The target is an esterase with this sequence: MQVVQKFLWNDRFVTVAMPVGYDEQNPKPFKTVIVQDGDYIFNKLIEDKPRNIMYVGIEPVDRNREYTPWEEKVDQAHYAGNANQYLDMLEFELIPFLKEHYHIFDEAEYLAIGGGSFGALVSLYALLTRPHLFGSYILMSASMWYPNFLDFIKNSKSIEYPRHIYWYVVSKTG

The starting minibinder is: MKKTLKEIFESLAEAEKKKEEPESKDEFKDFQEFLKRLSKDPKLKKEGYVYVKSKDKFYVYPYKF

Predicted complex (target, then binder):
Amino acid sequence: MQVVQKFLWNDRFVTVAMPVGYDEQNPKPFKTVIVQDGDYIFNKLIEDKPRNIMYVGIEPVDRNREYTPWEEKVDQAHYAGNANQYLDMLEFELIPFLKEHYHIFDEAEYLAIGGGSFGALVSLYALLTRPHLFGSYILMSASMWYPNFLDFIKNSKSIEYPRHIYWYVVSKTG
Amino acid sequence: MKKTLKEIFESLAEAEKKKEEPESKDEFKDFQEFLKRLSKDPKLKKEGYVYVKSKDKFYVYPYKF
């Protein structure tokens, strides 16, 4: 089992599952996976017996604001669309914090982002808007239904980076 | 002929909306062979890929820029 630490950071809980054999004085390179929705998904990811991967779960302050790319009203739900600010926080605040305190490797080949549903949506939005940052994307049942999102993909610039995108289709659509 | 990443995402979203499997190449055998080749061939490591898991099947789609 990996060593797990959980702490308050920037008004939300962050959970770090350390790589197996982590040695901060003489670390071998390891990949870091930033996962939406805190530690809720960790058991599903850890079941693949990760050996040399750090998992970082970040809880949203407000999921309907932070995981959506623009404002939308769908039925009774209101989505404020603050994903750009959220992703800025990941890029310019969280990743530097992880580099300073956990000695992560922040080149794209060592960084992944992922999540489920709206967490996958915001992770895919990161690929579309800042494709330089993460080399890998873990997308579980991405909320592709989000209004105008497919049009946004169609109108986005080409992704000119060799990335690894893991797309998981979940059997909830019966 | 390779699809762009955007075309792959559009195709996957359309298949999910229709409750259909992804555009099929039944790639599970090819997926294991692909992983072996990827570990040995630096040219393949420089390409981008979409890896789709639907039920117990895996699909690998290399994409063009």

All structures and outcomes here are computed rather than measured, and real binding may differ.

The first variant, K45I, changes a binder loop lysine that has no steady contact with the target. It ranks far lower, and the starting design remains the baseline. Ile45 lies against target Ser136 and Ile138, but the binder shifts, and its Tyr49 loses a backbone hydrogen bond to target Arg163. The new hydrophobic contact may draw the binder out of a better arrangement.

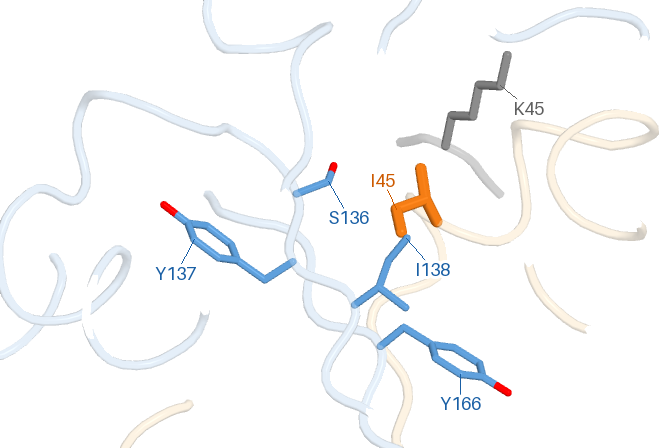
K45I near target Ser136 and Ile138, the old binder laid onto the new pose, with the old side chain gray, the new one orange and target residues blue. Here and below, any dashes link polar atoms that lie close in one sampled model; a bond that most other predictions lack is treated as absent in the text.

E16Q+E23M+Q32R alters loop residue Glu16, which grazes target Trp167, and two residues without steady contacts, loop Glu23 and second-helix Gln32. The variant is predicted to bind more tightly and becomes the baseline. Gln16 meets target Ser141, Trp167 and Val169, Met23 reaches a patch including target Ile41 and Met140, and Arg32 lies along target Leu45 and Asp48. The broader interface probably helps, though no single change can be credited.

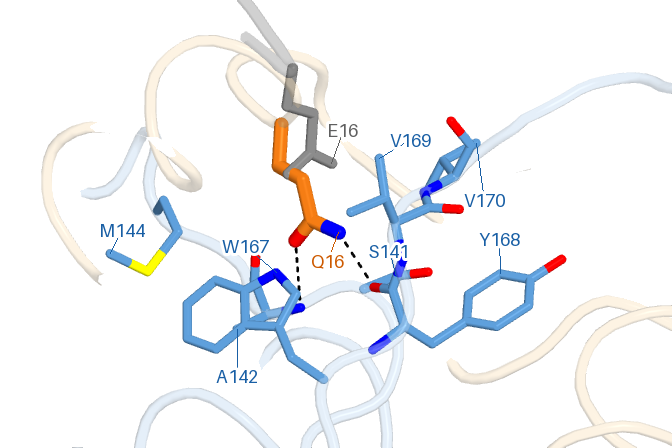
E16Q with target Ser141, Trp167 and Val169.

In the first helix, K6I+L12Y replaces Lys6, which hydrogen-bonds to the backbone of target Lys154 and Ser156, and Leu12, which rests on target Trp167. The pair is far inferior by the score. No reliable placement emerges, so any explanation is tentative: isoleucine cannot make lysine's side-chain hydrogen bonds, and tyrosine may be too bulky here.

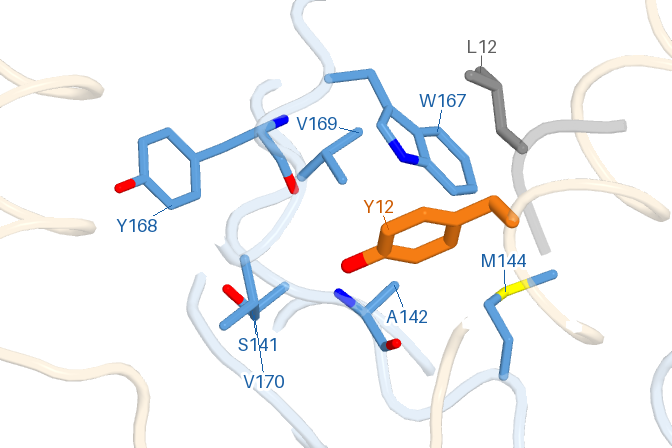
L12Y near target Trp167, with the variant laid onto the earlier pose.

K53H changes a first-strand residue that pairs with the backbone of target Trp167 and Val169 and leans on target Tyr168. Predicted binding is essentially unchanged, and lysine stays. Histidine keeps all these contacts, as might be expected where the main chain supplies the hydrogen bonds.

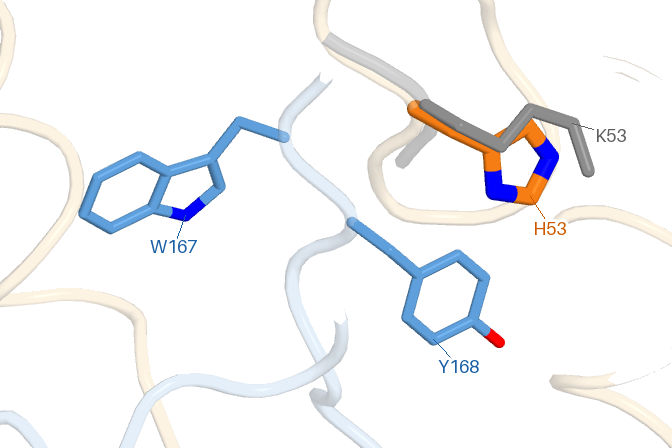
K53H beside target Trp167 and Tyr168.

P42N replaces a loop proline that only brushes target Lys31 and His164. It is expected to reduce affinity sharply. Asn42 gains a backbone hydrogen bond to target Lys31, but the binder's second helix loses contacts with target Lys44, Leu45 and Tyr168 while forming others. Proline's rigidity may help position that helix.

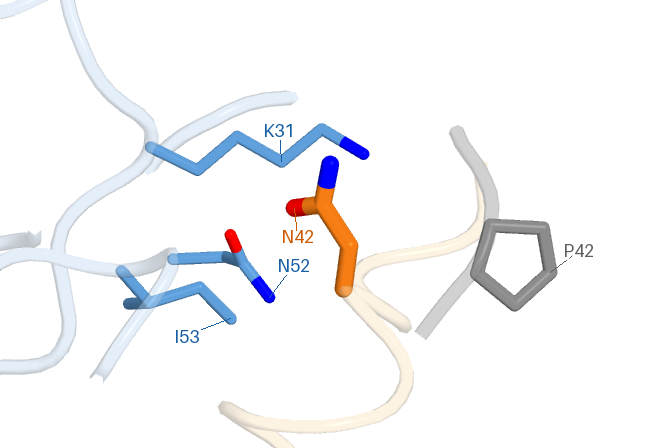
P42N near target Lys31 and Asn52, with the old binder laid onto the new pose.

A13G+E20D+E27R changes first-helix Ala13, against target Met144 and Leu150; loop Glu20, whose backbone bonds to target Ser117; and second-helix Glu27, hydrogen-bonded to target Ser141. The variant ranks about level and is not kept. Gly13 and Asp20 make only glancing contact, while Arg27 preserves the hydrogen bond despite its reversed charge. New packing by other residues on target Leu150 may offset the losses.

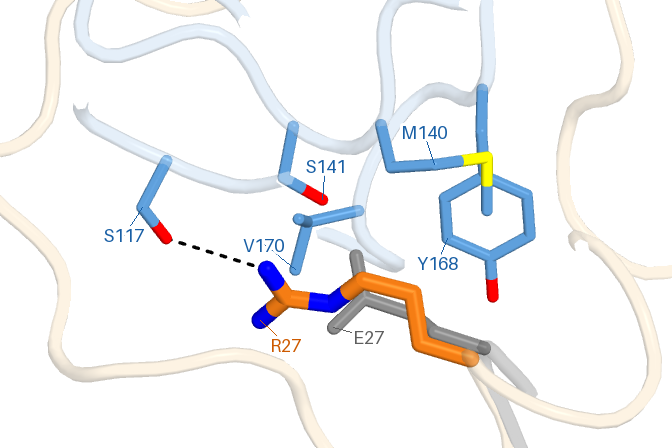
E27R with target Ser141 and Tyr168.

In the second helix, F28M+D30E replaces Phe28, which covers target Ile41 and Lys44, and Asp30, which touches target Tyr168. This variant is predicted to bind much more weakly. Glu30 keeps its partner, but Met28 loses target Lys44, and binder Lys53 loses its backbone bond to target Val169. Altered helix packing may disturb the strand, although the two changes cannot be separated.

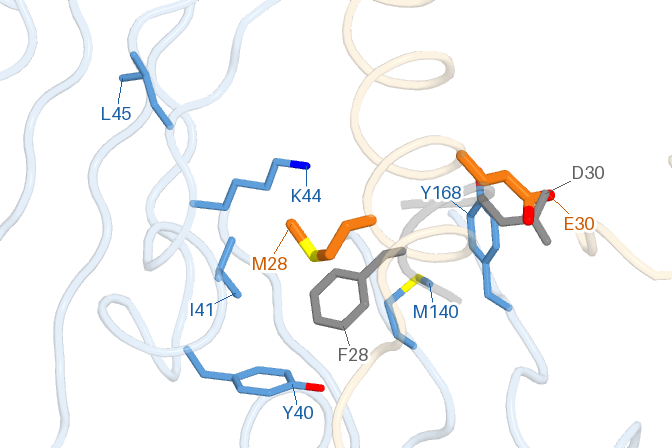
F28M+D30E with target Ile41, Lys44 and Tyr168.

D41A trims a loop aspartate that hydrogen-bonds to target His164 and Tyr166. The change is predicted to boost binding and is carried forward. Ala41 gives up those bonds but still touches target His164 and bonds through its backbone to target Lys31. Elsewhere, binder residues 14 to 16 gain hydrogen bonds to target Val170 and Lys172. Possibly the carboxylate cost more to strip of water than its bonds repaid.

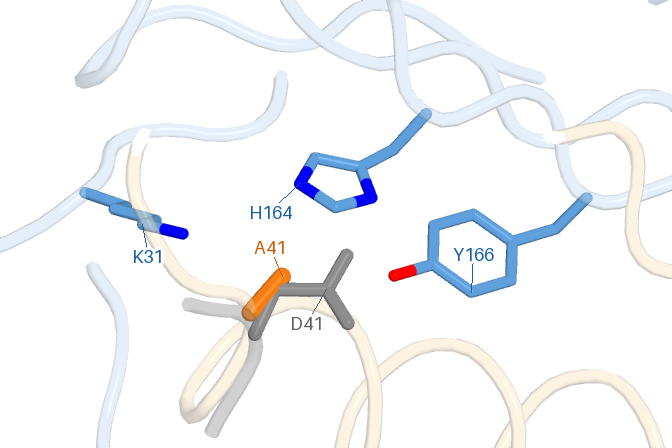
D41A with target Lys31, His164 and Tyr166.

K18F+V50I changes loop Lys18, against target Trp145, and first-strand Val50, against target Ile165. The score hardly moves, so the baseline stands. Phe18 keeps the same partner and Ile50 additionally reaches target Trp167, suggesting that extra hydrophobic bulk adds little at these sites.

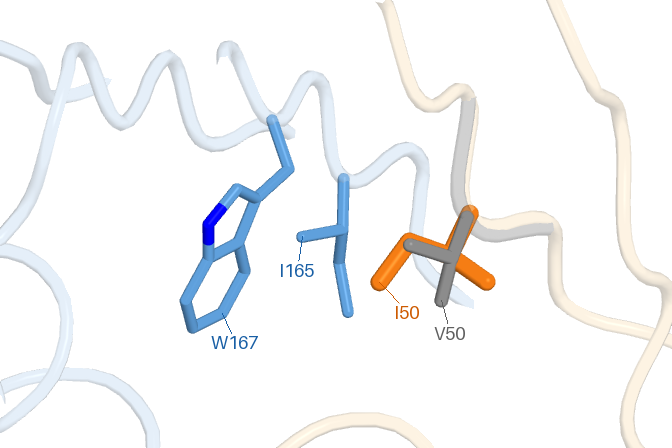
V50I beside target Ile165 and Trp167.

F28L alone replaces the second-helix ring lying over target Ile41 and Lys44. Expected affinity is about the same, and phenylalanine is retained. Leu28 holds target Lys44 but lets go of Ile41, the reverse of methionine earlier, so an aromatic ring appears dispensable here.

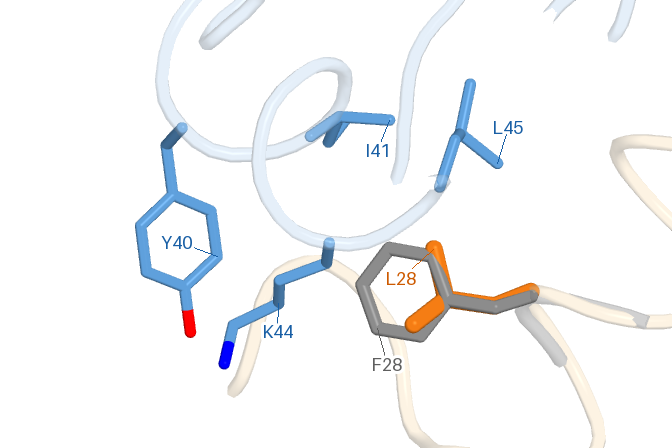
F28L with target Ile41 and Lys44.

F34A+K36D+Y49L spans the second helix and first strand. Binder Phe34 nestles among target Ile138, Met140 and residues 166 to 168, binder Lys36 forms a salt bridge with target Asp48, and binder Tyr49 pairs with the target backbone. The variant ranks lower. Asp36 finds another salt bridge, to target Arg51, and Leu49 keeps the pairing, but Ala34 reaches only target Ile138 and Tyr168. Underfilling that hydrophobic site is a plausible cause.

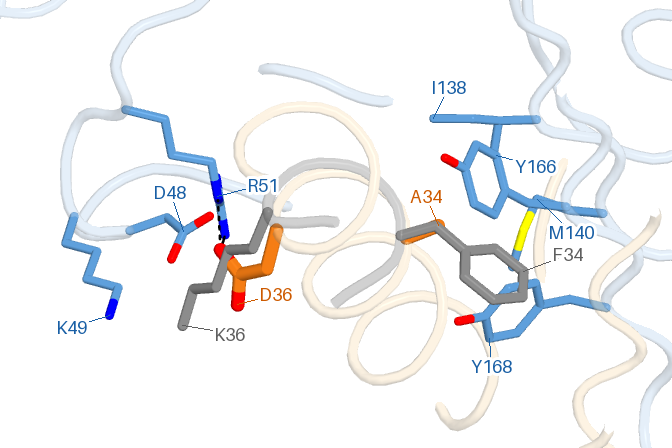
F34A+K36D with target Asp48, Arg51, Ile138, Met140 and Tyr168.

K17L+D30Y+F65L alters loop Lys17, paired with the backbone of target Val170; helical Asp30, on target Tyr168; and terminal Phe65, along target Glu160 to Pro162. It is neither superior nor inferior by the score and is set aside. All three replacements keep these contacts, which probably explains the tolerance. Binder Glu14 and Ala15 lose their bonds to target Lys172, suggesting those are not essential.

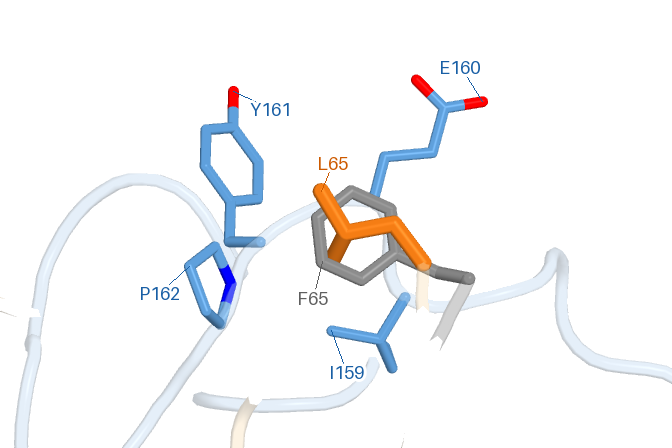
F65L beside target Glu160, Tyr161 and Pro162.

E21F+D30T replaces loop Glu21, whose backbone bonds to target Ser117, and helical Asp30, the neighbor of target Tyr168. Together they are expected to enhance affinity, and both enter the baseline. Phe21 keeps the bond and lays its ring against target Asp37, Tyr40 and Arg63, while Thr30 adds contact with target Met140. Both trade a negative charge for more packing, and either could account for the gain.

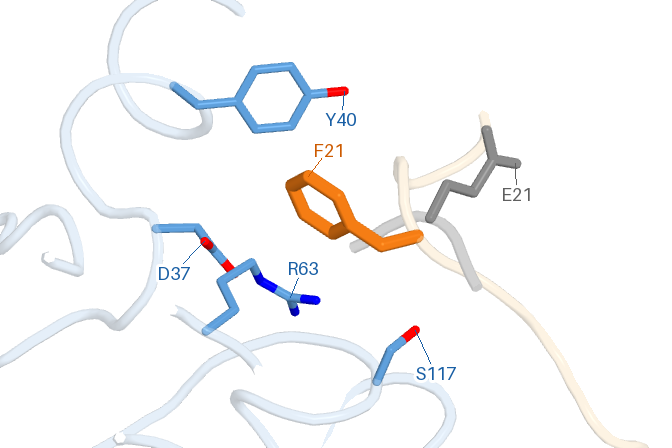
E21F with target Asp37, Tyr40, Arg63 and Ser117.

E14D+L44V+G48Q changes first-helix Glu14, backbone-bonded to target Lys172; loop Leu44, against target Pro162 to His164; and first-strand Gly48, which skims target Pro162 and Arg163. The combination is predicted to diminish binding. Asp14 keeps its bond and Gln48 makes little contact, while Val44 trades target Pro162 for Glu109 and Gly135. Binder Lys43 loses its salt bridge and binder Tyr49 its bond to target Arg163, so the junction of loop and strand may fit less well.

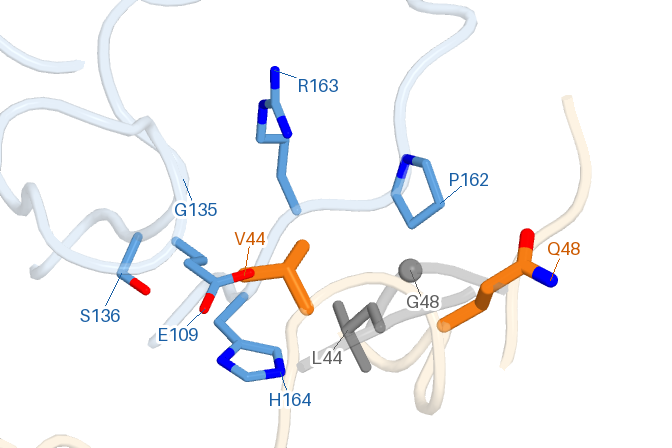
L44V+G48Q with target Glu109, Pro162, Arg163 and His164.

P22Y+F34E+Y51W replaces loop Pro22, on target Tyr40; helical Phe34, in its hydrophobic site; and first-strand Tyr51, which pairs with the target backbone and hydrogen-bonds to target His164. The variant ranks far lower, and its position on the target is uncertain. Placing a charge among nonpolar groups is a likely penalty, though losing the proline or enlarging the strand residue could also contribute.

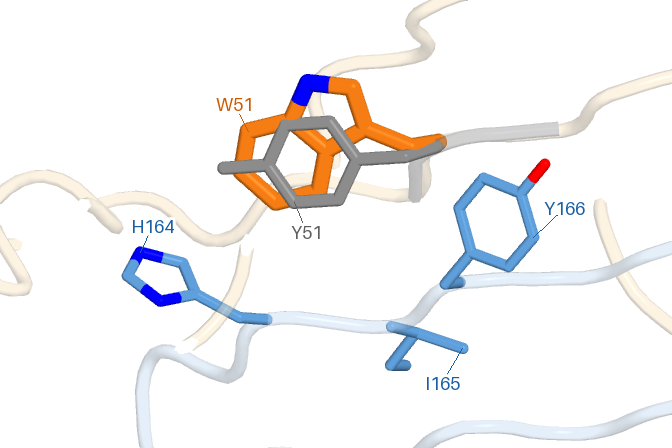
Y51W with target His164, Ile165 and Tyr166.

K43V+Y49L changes loop Lys43, salt-bridged to target Glu109, and strand Tyr49, paired with target Arg163 and Ile165. Much weaker binding is predicted. Val43 touches target Glu109 and Tyr110 without a charge to offer, and Leu49 pairs only with target Ile165. Since leucine kept both pairings in an earlier variant, the missing salt bridge may be what loosens this region.

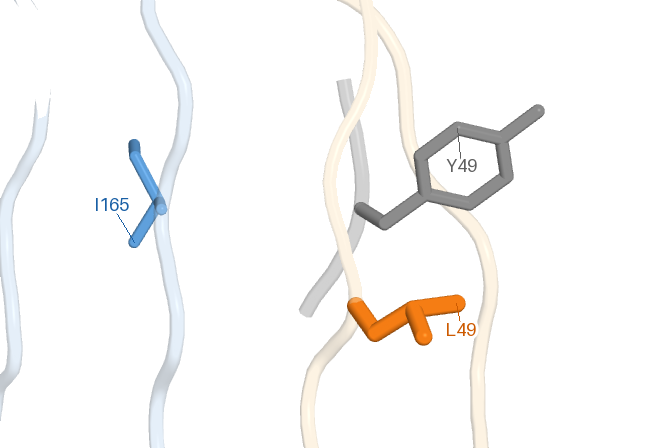
Y49L beside target Ile165, with the old binder laid onto the new pose.

The best design carries E16Q+E21F+E23M+D30T+Q32R+D41A, ranks far higher than the start and has a confidently predicted interface. Its sequence is: MKKTLKEIFESLAEAQKKKEFPMSKDEFKTFREFLKRLSKAPKLKKEGYVYVKSKDKFYVYPYKF

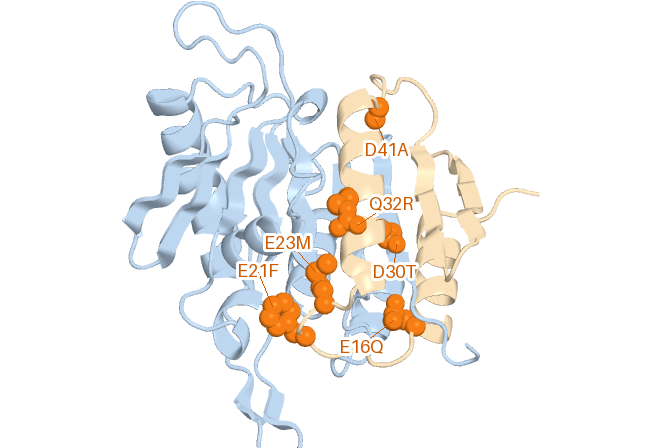
The final complex, with the target pale blue, the binder pale orange and side chains that differ from the start as orange spheres.

The predictions favor a binder whose strand pairs, through residues 49, 51 and 53, with the backbone of target Arg163 to Val169, while two helices cover the neighboring hydrophobic surface. Large nonpolar side chains supply that cover: binder Phe9 against target Leu124, Leu127 and Trp167, and binder Phe31, Phe34, Leu35 and Leu38 around target Ile138. Uncharged residues are favored over the original acids at binder position 41 and, in the combinations tried, at 16, 21, 23 and 30, with nonpolar groups at 21 and 23 reaching target Tyr40 and Ile41. Binder positions 17, 18, 27, 50, 53 and 65 tolerate the substitutions tried, and 28 accepts leucine.

The predictions argue against isoleucine at binder position 45 and asparagine in place of Pro42. Less directly, because the changes come in groups, they favor keeping the binder's hydrogen-bonding Lys6, salt-bridging Lys43 and leucines at 12 and 44, and avoiding a small or charged residue at 34. An added contact appears useful only when the strand pairing and helix packing around it stay largely intact.